The target was a cadherin domain of human Cadherin-6: SKLAYILQIREDAQINTTIGSVTAQDPDAARNPVKYSVDRHTDMDRIFNIDSGNGSIFTSKLLDRETLLWHNITVIATEINNPKQSSRVPLYIKVLDVNDNAP

The starting binder was a 120-residue nanobody (VHH): QVQLVETGGGLVQAGGSLRLSCAASGNIFSINLMGWFRQAPGKQRELVAAIDRDGSTKYADSVKGRFTISRDNTKGSVYLQMNSLKPEDTAVYYCAASAEVSKYLYQNYWGRGTQVTVSS

Predicted complex (target, then binder):
Amino acid sequence: SKLAYILQIREDAQINTTIGSVTAQDPDAARNPVKYSVDRHTDMDRIFNIDSGNGSIFTSKLLDRETLLWHNITVIATEINNPKQSSRVPLYIKVLDVNDNAP
Amino acid sequence: QVQLVETGGGLVQAGGSLRLSCAASGNIFSINLMGWFRQAPGKQRELVAAIDRDGSTKYADSVKGRFTISRDNTKGSVYLQMNSLKPEDTAVYYCAASAEVSKYLYQNYWGRGTQVTVSS
Repeated sequence: SKLAYILQIREDAQINTTIGSVTAQDPDAARNPVKYSVDRHTDMDRIFNIDSGNGSIFTSKLLDRETLLWHNITVIATEINNPKQSSRVPLYIKVLDVNDNAP
Repeated sequence: QVQLVETGGGLVQAGGSLRLSCAASGNIFSINLMGWFRQAPGKQRELVAAIDRDGSTKYADSVKGRFTISRDNTKGSVYLQMNSLKPEDTAVYYCAASAEVSKYLYQNYWGRGTQVTVSS
């Protein structure tokens, strides 16, 4: 099936804060290694990045909730041994007010 | 852990209405964000509407003005009122919740989905 992710991050998050991870491989098919990347057209300000090997999503810039409450970005998983084979996974990332996360 | 159960799907004629309900159980106080996604055959799962604990909402452009999301934080329930339904709204609708696991880290929970079919 095609998956999507809904993620959240506090607006006060520092750069390089991990917010979640993505898995886009076909779980029971041939285990072709994939690398992950962000479709930069969906994140022109380069606010988010992804570890190419393990799919961990992390921040690359400080967040500004007044600028954008929601980020709709796409992760691309590309087969290392067959680079023309890729899949796209949408991520919906909500920027949270600090008070929403304070106990 | 959080469990989500959807109800309210079915078959309806174009122009009609349906109301979807999703009940959360388990550690419902860890949930900040709830919402509805939909997936038609062969299509990517897409966000329909989301609502946070404070009642702030987001809608897909294709449903604005027709769909309304609401939430009861006490019950851990979220609802989707779908009016003026069109055949292109036909999909499996999934309830989703994002719950805090640790500082800065959230986990998604999904229901099994409920079919909505809009006939022309």

The site lay mostly on the target's strands, taking in I6 to Q8, W70, and R88 to L96. The binder's CDR3 ran along target I6 and Q8, its CDR2 met W70 and K94, and its framework covered A4 and Y92. Residues are numbered sequentially along each chain, not by an antibody scheme. All structures and changes in binding described here were computed, and none was measured. Each variant was compared with the parent sequence, the best design up to that point.

## Variant 1: S98→L

S98→L, in CDR3, left predicted binding about the same. The serine had hydrogen-bonded to target Q8, whereas leucine lay against I6, L7 and Q8 without those bonds. The binder shifted, and its L33 lost touch with target I6 and Q8. New nonpolar contact may have roughly offset the losses, and the substitution was not kept.

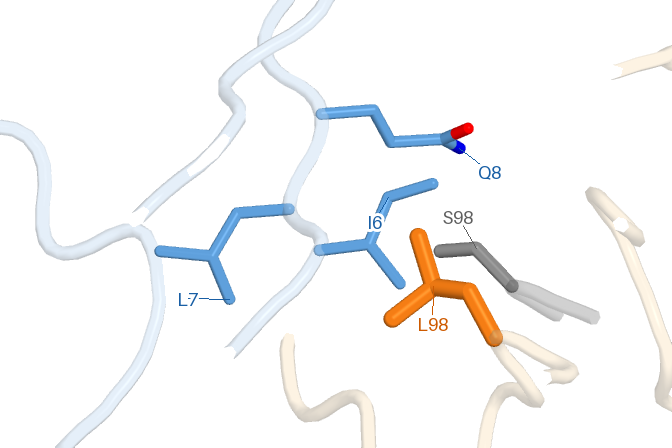
S98→L beside target I6, L7 and Q8, with the old side chain in gray, the new one in orange and target residues in blue. Throughout, dashed lines are the polar contacts of just the one model drawn; only those that persist from model to model count as bonds in the text.

## Variant 2: A99→T and Y104→L

With A99→T and Y104→L in CDR3, predicted affinity decreased. Binder A99 had only grazed target Q8, while Y104 had rested against R10. The variant could not be placed reliably on the target, so its contacts offer no explanation. Losing the aromatic ring or adding a branched residue to the loop could each have been responsible.

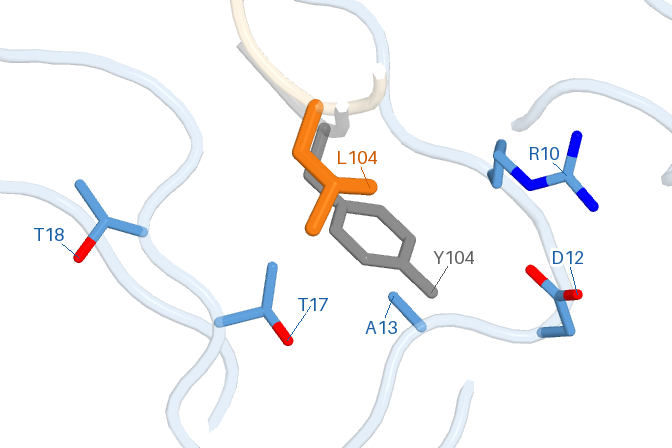
Y104→L near target R10, D12, A13, T17 and T18.

## Variant 3: K58→R and Y106→F

The pairing of K58→R in CDR2 with Y106→F in CDR3 was predicted to be helpful. Arginine kept the lysine's contact with target W70 and added a hydrogen bond to N72, plausibly through its broader guanidinium group. Phenylalanine met target Q8 and L96 as tyrosine had, suggesting that the hydroxyl was dispensable. Binder L105 also reached target I19. The credit could not be divided, and both substitutions entered the parent sequence.

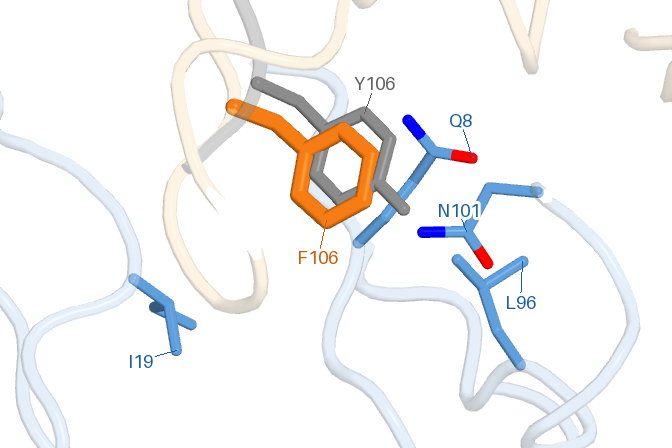
Y106→F with target Q8, I19, L96 and N101.

## Variant 4: A50→V, R53→M and S98→D

Predicted binding was much weaker with A50→V and R53→M in CDR2 and S98→D in CDR3. Binder A50 had sat against target W70, R53 had just brushed A102, and S98 had hydrogen-bonded to Q8. No dependable complex emerged. Crowding at W70 or a partly buried charge near Q8 are possible causes, but neither was isolated.

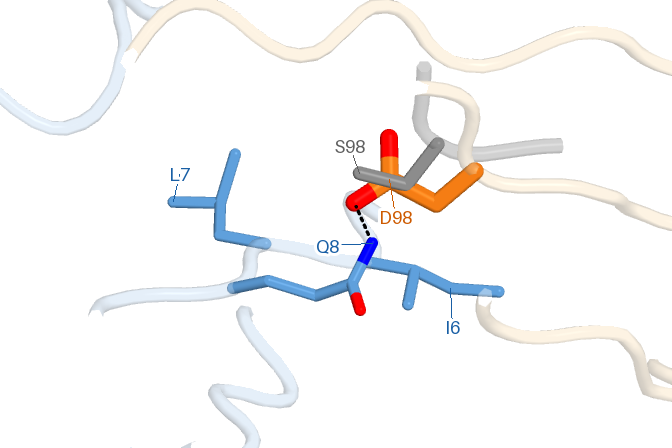
S98→D next to target I6, L7 and Q8.

## Variant 5: S98→N

On its own, S98→N made the modelled interaction stronger. Asparagine preserved the serine's hydrogen bonds to target Q8, added bonds to the backbone of I6 and Q8, and touched I6 and L7. Its amide can both donate and accept, which probably suited the exposed backbone of this strand. It offered reach like leucine's without giving up polarity.

Farther along the loop, binder Y104 gained a hydrogen bond to target D12, and the backbone of F106 bonded to that of target I19. N98 was carried forward.

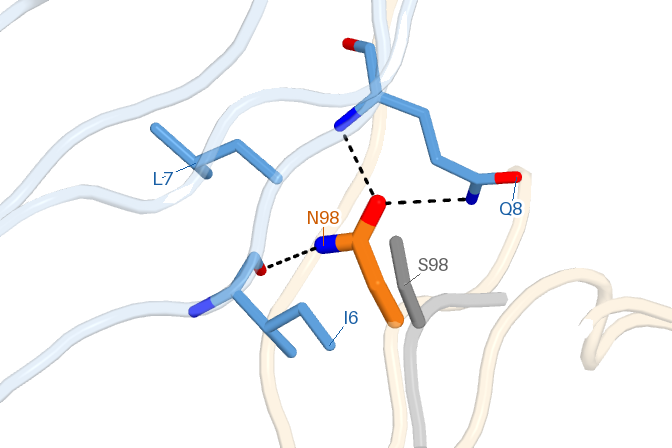
S98→N alongside target I6, L7 and Q8.

## Variant 6: A96→L and F106→I

A96→L and F106→I, both in CDR3, cut predicted affinity sharply. Binder A96 had been at the fringe of target I6, and F106 had covered target Q8 and L96 while bonding to the I19 backbone. The variant's placement was too uncertain to interpret. Leucine may have crowded the base of the loop, or the branched isoleucine may have fitted poorly where a flat ring had been.

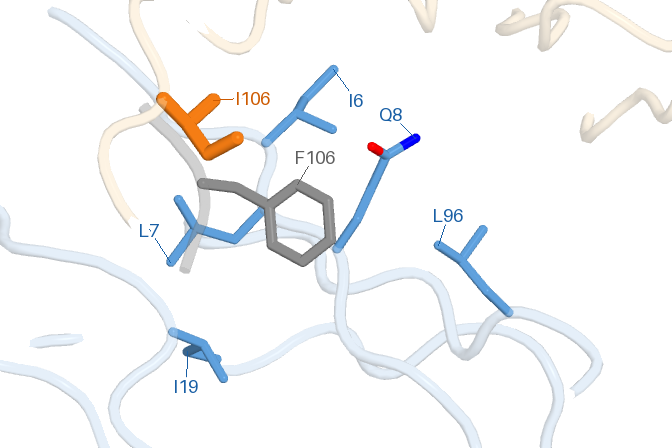
F106→I among target I6, L7, Q8, I19 and L96.

## Variant 7: L33→M, D52→T and R58→Q

The variant carrying L33→M in CDR1 with D52→T and R58→Q in CDR2 underperformed badly in silico. Binder L33 had spanned target I6, Q8, W70 and K94, D52 had formed a salt bridge with K94, and R58 had engaged W70 and N72. No trustworthy binding mode was found. Neutral threonine cannot make a salt bridge, though the other changes to the same patch may have mattered as much.

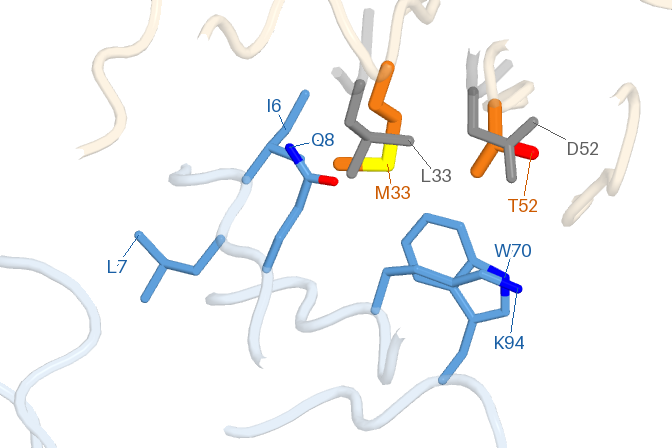
L33→M and D52→T with target I6, L7, Q8, W70 and K94.

## Variant 8: A99→S

The CDR3 substitution A99→S was predicted to be very harmful. Alanine had scarcely reached target Q8, and serine made no lasting contact, so direct interactions did not account for the drop. Next door, binder N98 lost its contact with target L7 and some of its hydrogen bonding to Q8. The added hydroxyl may have altered how this version of the loop sat.

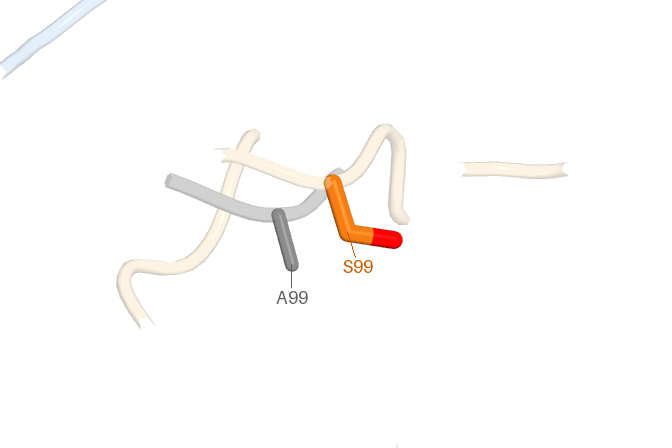
A99→S, with no target residue close enough to be drawn.

## Variant 9: N32→L and N108→G

The modelled interaction got far weaker with N32→L in CDR1 and N108→G in CDR3. Binder N32 had touched target Q8, and N108 had lain against Y5 and I6 while hydrogen-bonding to the I6 backbone. The prediction did not settle on a reliable complex. Both substitutions removed an amide from beside the same target strand, and glycine may also have loosened the loop.

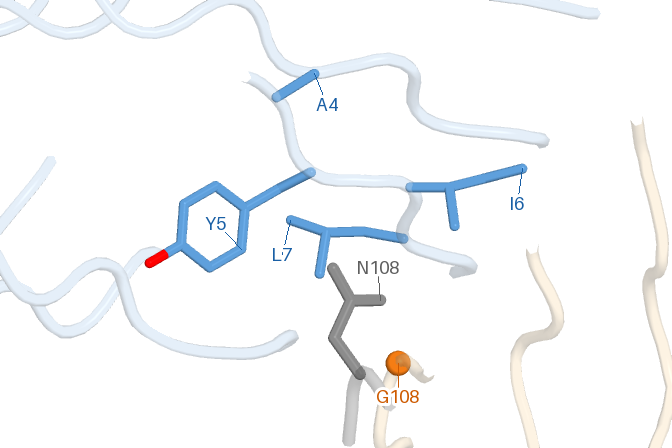
N108→G beside target A4, Y5, I6 and L7.

## Variant 10: L105→E and F106→D

Predicted affinity fell when L105→E and F106→D were made in CDR3. Binder L105 had leaned on target T18 and I19, but glutamate found no stable partner. Aspartate only skimmed target Q8, giving up the phenylalanine's contact with L96 and the backbone bond to I19. Binder N98 also lost part of its hold on target L7 and Q8. Adjacent negative charges were probably costly to strip of water on this uncharged patch.

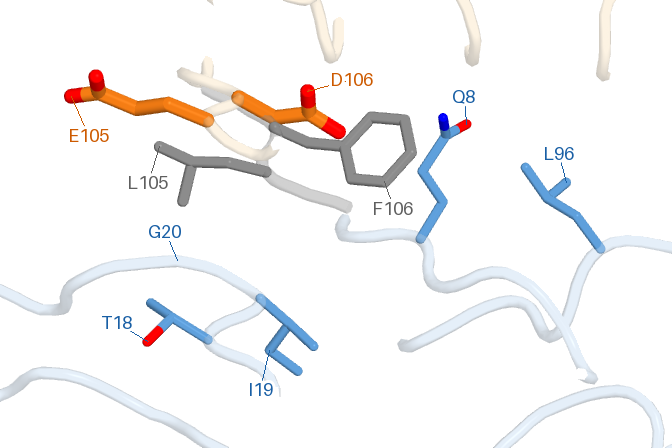
F106→D and L105→E near target Q8, T18, I19, G20 and L96.

## Variant 11: N98→W

N98→W, a single change in CDR3, greatly weakened predicted binding. Asparagine had fitted closely along target I6, L7 and Q8, hydrogen-bonding to the strand's backbone, and the tryptophan variant could not be positioned with any certainty. Since leucine had been tolerated here in an earlier parent sequence, the bulk of the indole is a likelier explanation than lost polarity alone.

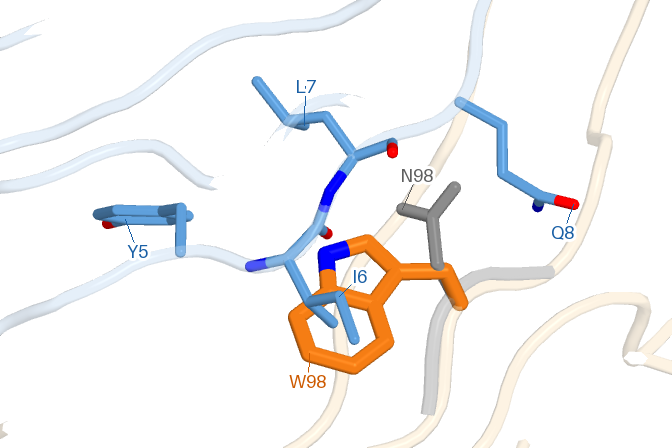
N98→W with target Y5, I6, L7 and Q8, the variant laid onto the earlier design's pose.

## Variant 12: A97→Y

A97→Y, near the start of CDR3, brought a large decrease in predicted affinity. Neither residue made consistent contact with the target. Elsewhere, however, binder Y104 lost its hydrogen bond to target D12, and F106 lost its backbone bond to I19. The large ring probably acted indirectly, by displacing the loop that carried those residues.

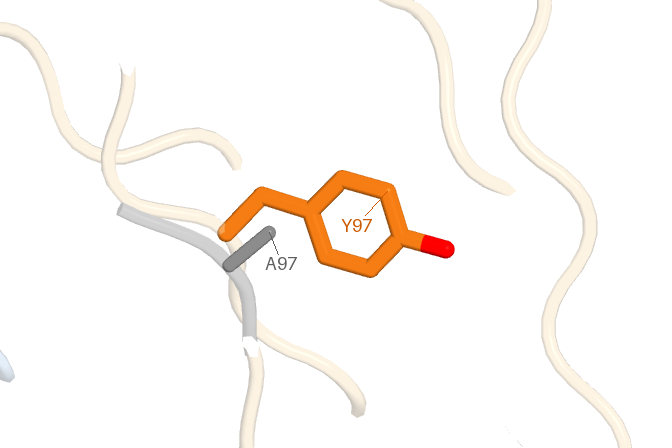
A97→Y, with no target residue near enough to be shown.

## Variant 13: A50→W

In CDR2, A50→W was predicted to be strongly harmful. The alanine's methyl group had sat directly against target W70, and with tryptophan no credible complex was obtained. There may have been little room for anything larger. That reading would also fit the earlier variant containing A50→V, although other substitutions accompanied it.

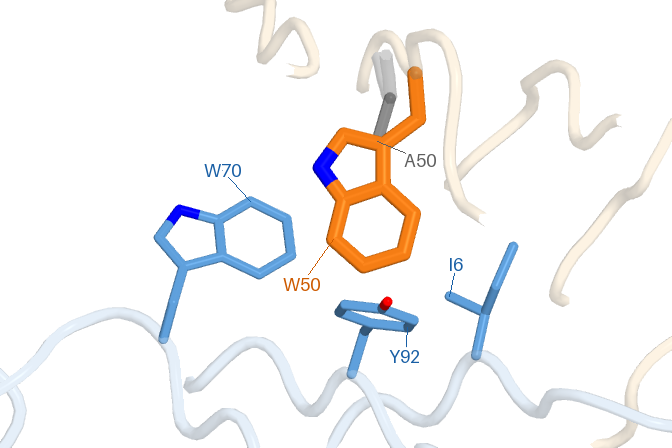
A50→W facing target I6, W70 and Y92.

## Variant 14: L33→F and Y104→F

Together, L33→F in CDR1 and Y104→F in CDR3 left predicted binding far weaker. Binder F33 retained target I6, W70 and K94 but exchanged Q8 for L96. Y104 had by then been touching target R10, D12, A13 and T17, with a hydrogen bond to D12, and phenylalanine kept only R10.

The binder shifted as well. Its D52 gained a salt bridge with target R65, but R58 lost its bond to N72 and N98 its bond to the I6 backbone. The larger ring at 33, the missing hydroxyl at 104, or both may have unsettled the fit.

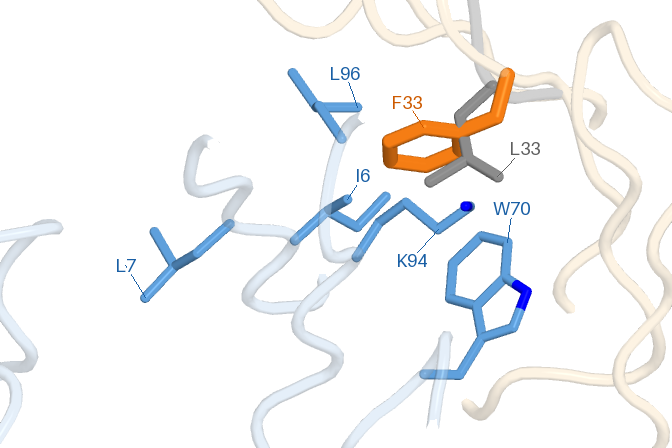
L33→F with target I6, L7, W70, K94 and L96, the old binder laid onto the new pose.

## Variant 15: S56→D, L105→G and F106→Q

Predicted affinity increased with S56→D in CDR2 and L105→G and F106→Q in CDR3. Aspartate, like serine, stayed at the margin of target K94, and glycine gave up the leucine's contacts with T18 and I19. Glutamine left target L96 to lie against L7, Q8 and I19, hydrogen-bonding to the backbone of Q8 and I19.

A neutral amide linking separate stretches of target backbone may have outweighed the lost nonpolar contacts, which included those of binder N98 with target I6 and L7. No substitution was tested alone, and all three joined the parent sequence.

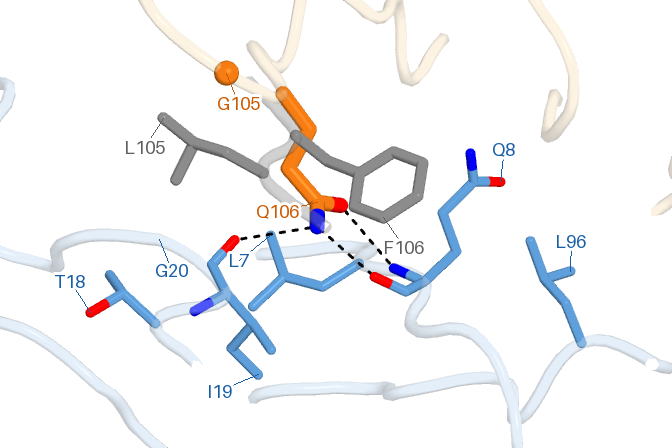
F106→Q and L105→G among target L7, Q8, T18, I19, G20 and L96.

## Variant 16: A99→S and S102→G

The CDR3 variant with A99→S and S102→G outperformed the parent sequence in silico. Neither position held a persistent target contact before or after, but binder Y104 now settled against target T18, I19 and G20, which suggests a change in loop shape.

A99→S alone had been predicted to be very harmful in an earlier parent sequence. The flexibility of glycine at 102, or the intervening changes at 105 and 106, may have let the loop accommodate it. Both substitutions were kept.

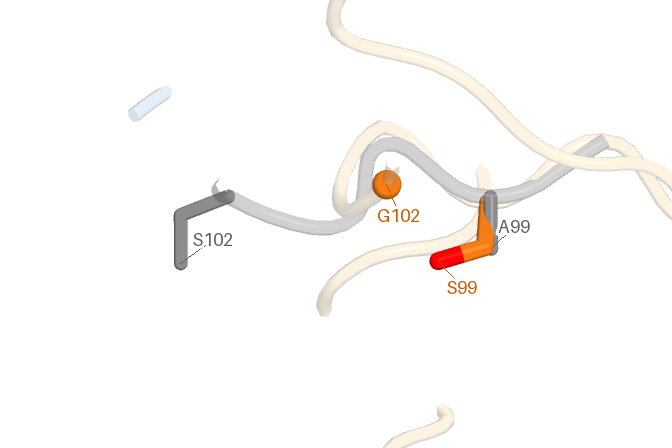
A99→S and S102→G, with no target residue within drawing range.

## Variant 17: D56→A, Q106→L and N108→I

Combining D56→A in CDR2 with Q106→L and N108→I in CDR3 made the modelled interaction much weaker. Binder position 56 remained peripheral to target K94. L106 touched only target G20, without the glutamine's bonds to the Q8 and I19 backbone, and I108 met Y5 instead of bonding to the I6 backbone. Binder N32 and L47 also lost hydrogen bonds, to target Q8 and Y92 respectively. Nonpolar side chains probably could not satisfy the backbone groups that the amides had served.

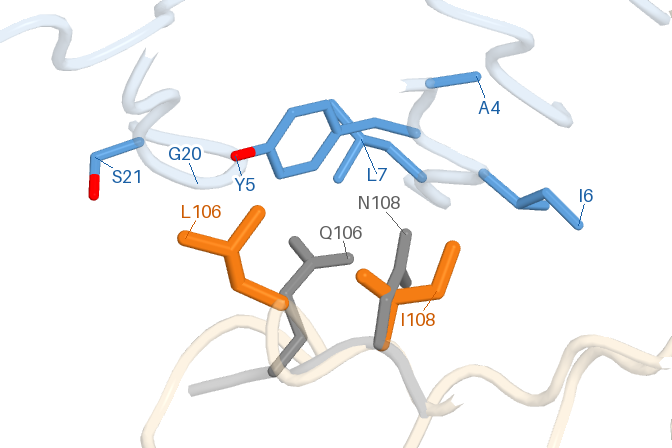
Q106→L and N108→I with target A4 to L7, G20 and S21, the old binder laid onto the new pose.

## Variant 18: E100→R and Q106→Y

Predicted affinity dropped steeply with E100→R and Q106→Y in CDR3. Binder E100 had hydrogen-bonded to target Q8, while arginine found no regular partner. Tyrosine merely brushed target I19 and G20, losing the glutamine's backbone bonds, and binder Y104 came away from T18 to G20. A new salt bridge between binder D56 and target K94 did not compensate. Tyrosine had occupied 106 at the start, so either the remodelled loop no longer suited it or the charge reversal was responsible.

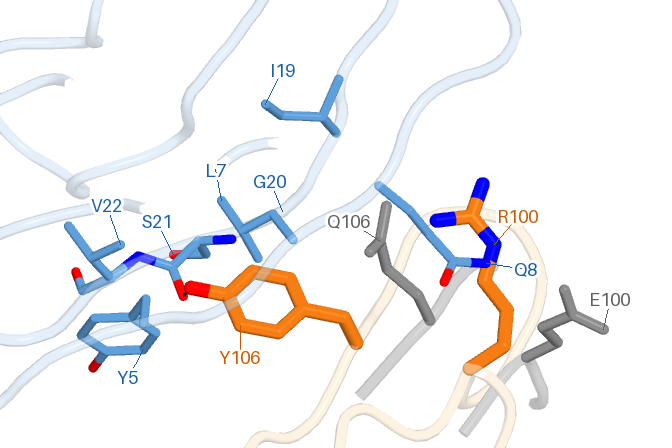
Q106→Y and E100→R near target Y5, L7, Q8 and I19 to V22.

## The resulting design

Variant 16 was the best design overall: QVQLVETGGGLVQAGGSLRLSCAASGNIFSINLMGWFRQAPGKQRELVAAIDRDGDTRYADSVKGRFTISRDNTKGSVYLQMNSLKPEDTAVYYCAANSEVGKYGQQNYWGRGTQVTVSS

It differed from the start by S56→D, K58→R, S98→N, A99→S, S102→G, L105→G and Y106→Q. Its predicted binding was far stronger, and its interface was modelled with confidence.

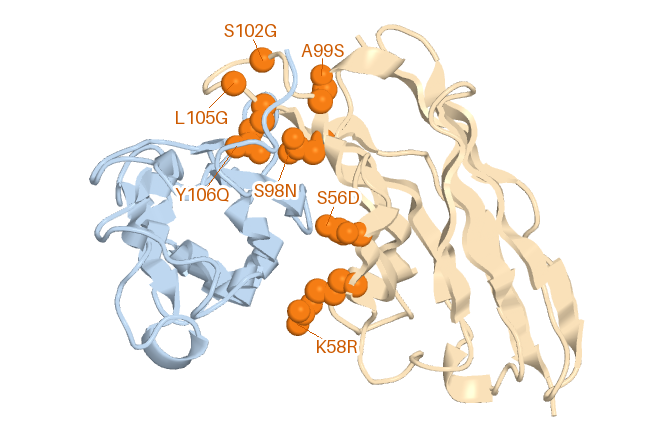
The whole final complex, with the target in pale blue, the binder in pale orange and side chains that differ from the start as orange spheres.

## What the target wants

The predictions favored neutral amides that hydrogen-bond to exposed target backbone, with binder N98 and N108 reaching I6, and Q106 reaching Q8 and I19. Only N98 was supported by a single substitution. Binder N32 and E100 added hydrogen bonds to target Q8, and Y104 covered T18 to G20.

Around target W70 and K94, the favored arrangement was a mid-sized aliphatic L33, a small A50, an acidic D52 for the salt bridge and a long R58 against the indole. The binder's framework residues F37, R45, L47 and W110, never varied, covered the target's N-terminal residues and Y92.

The predictions disfavored bulky rings at binder positions 50, 97 and 98, paired acids at 105 and 106, and variants that traded the backbone-binding amides at 106 and 108 for nonpolar groups. They were also sensitive to CDR3 residues with little or no target contact, favoring a small side chain at 97, and serine at 99 only in the loop that had G102, G105 and Q106.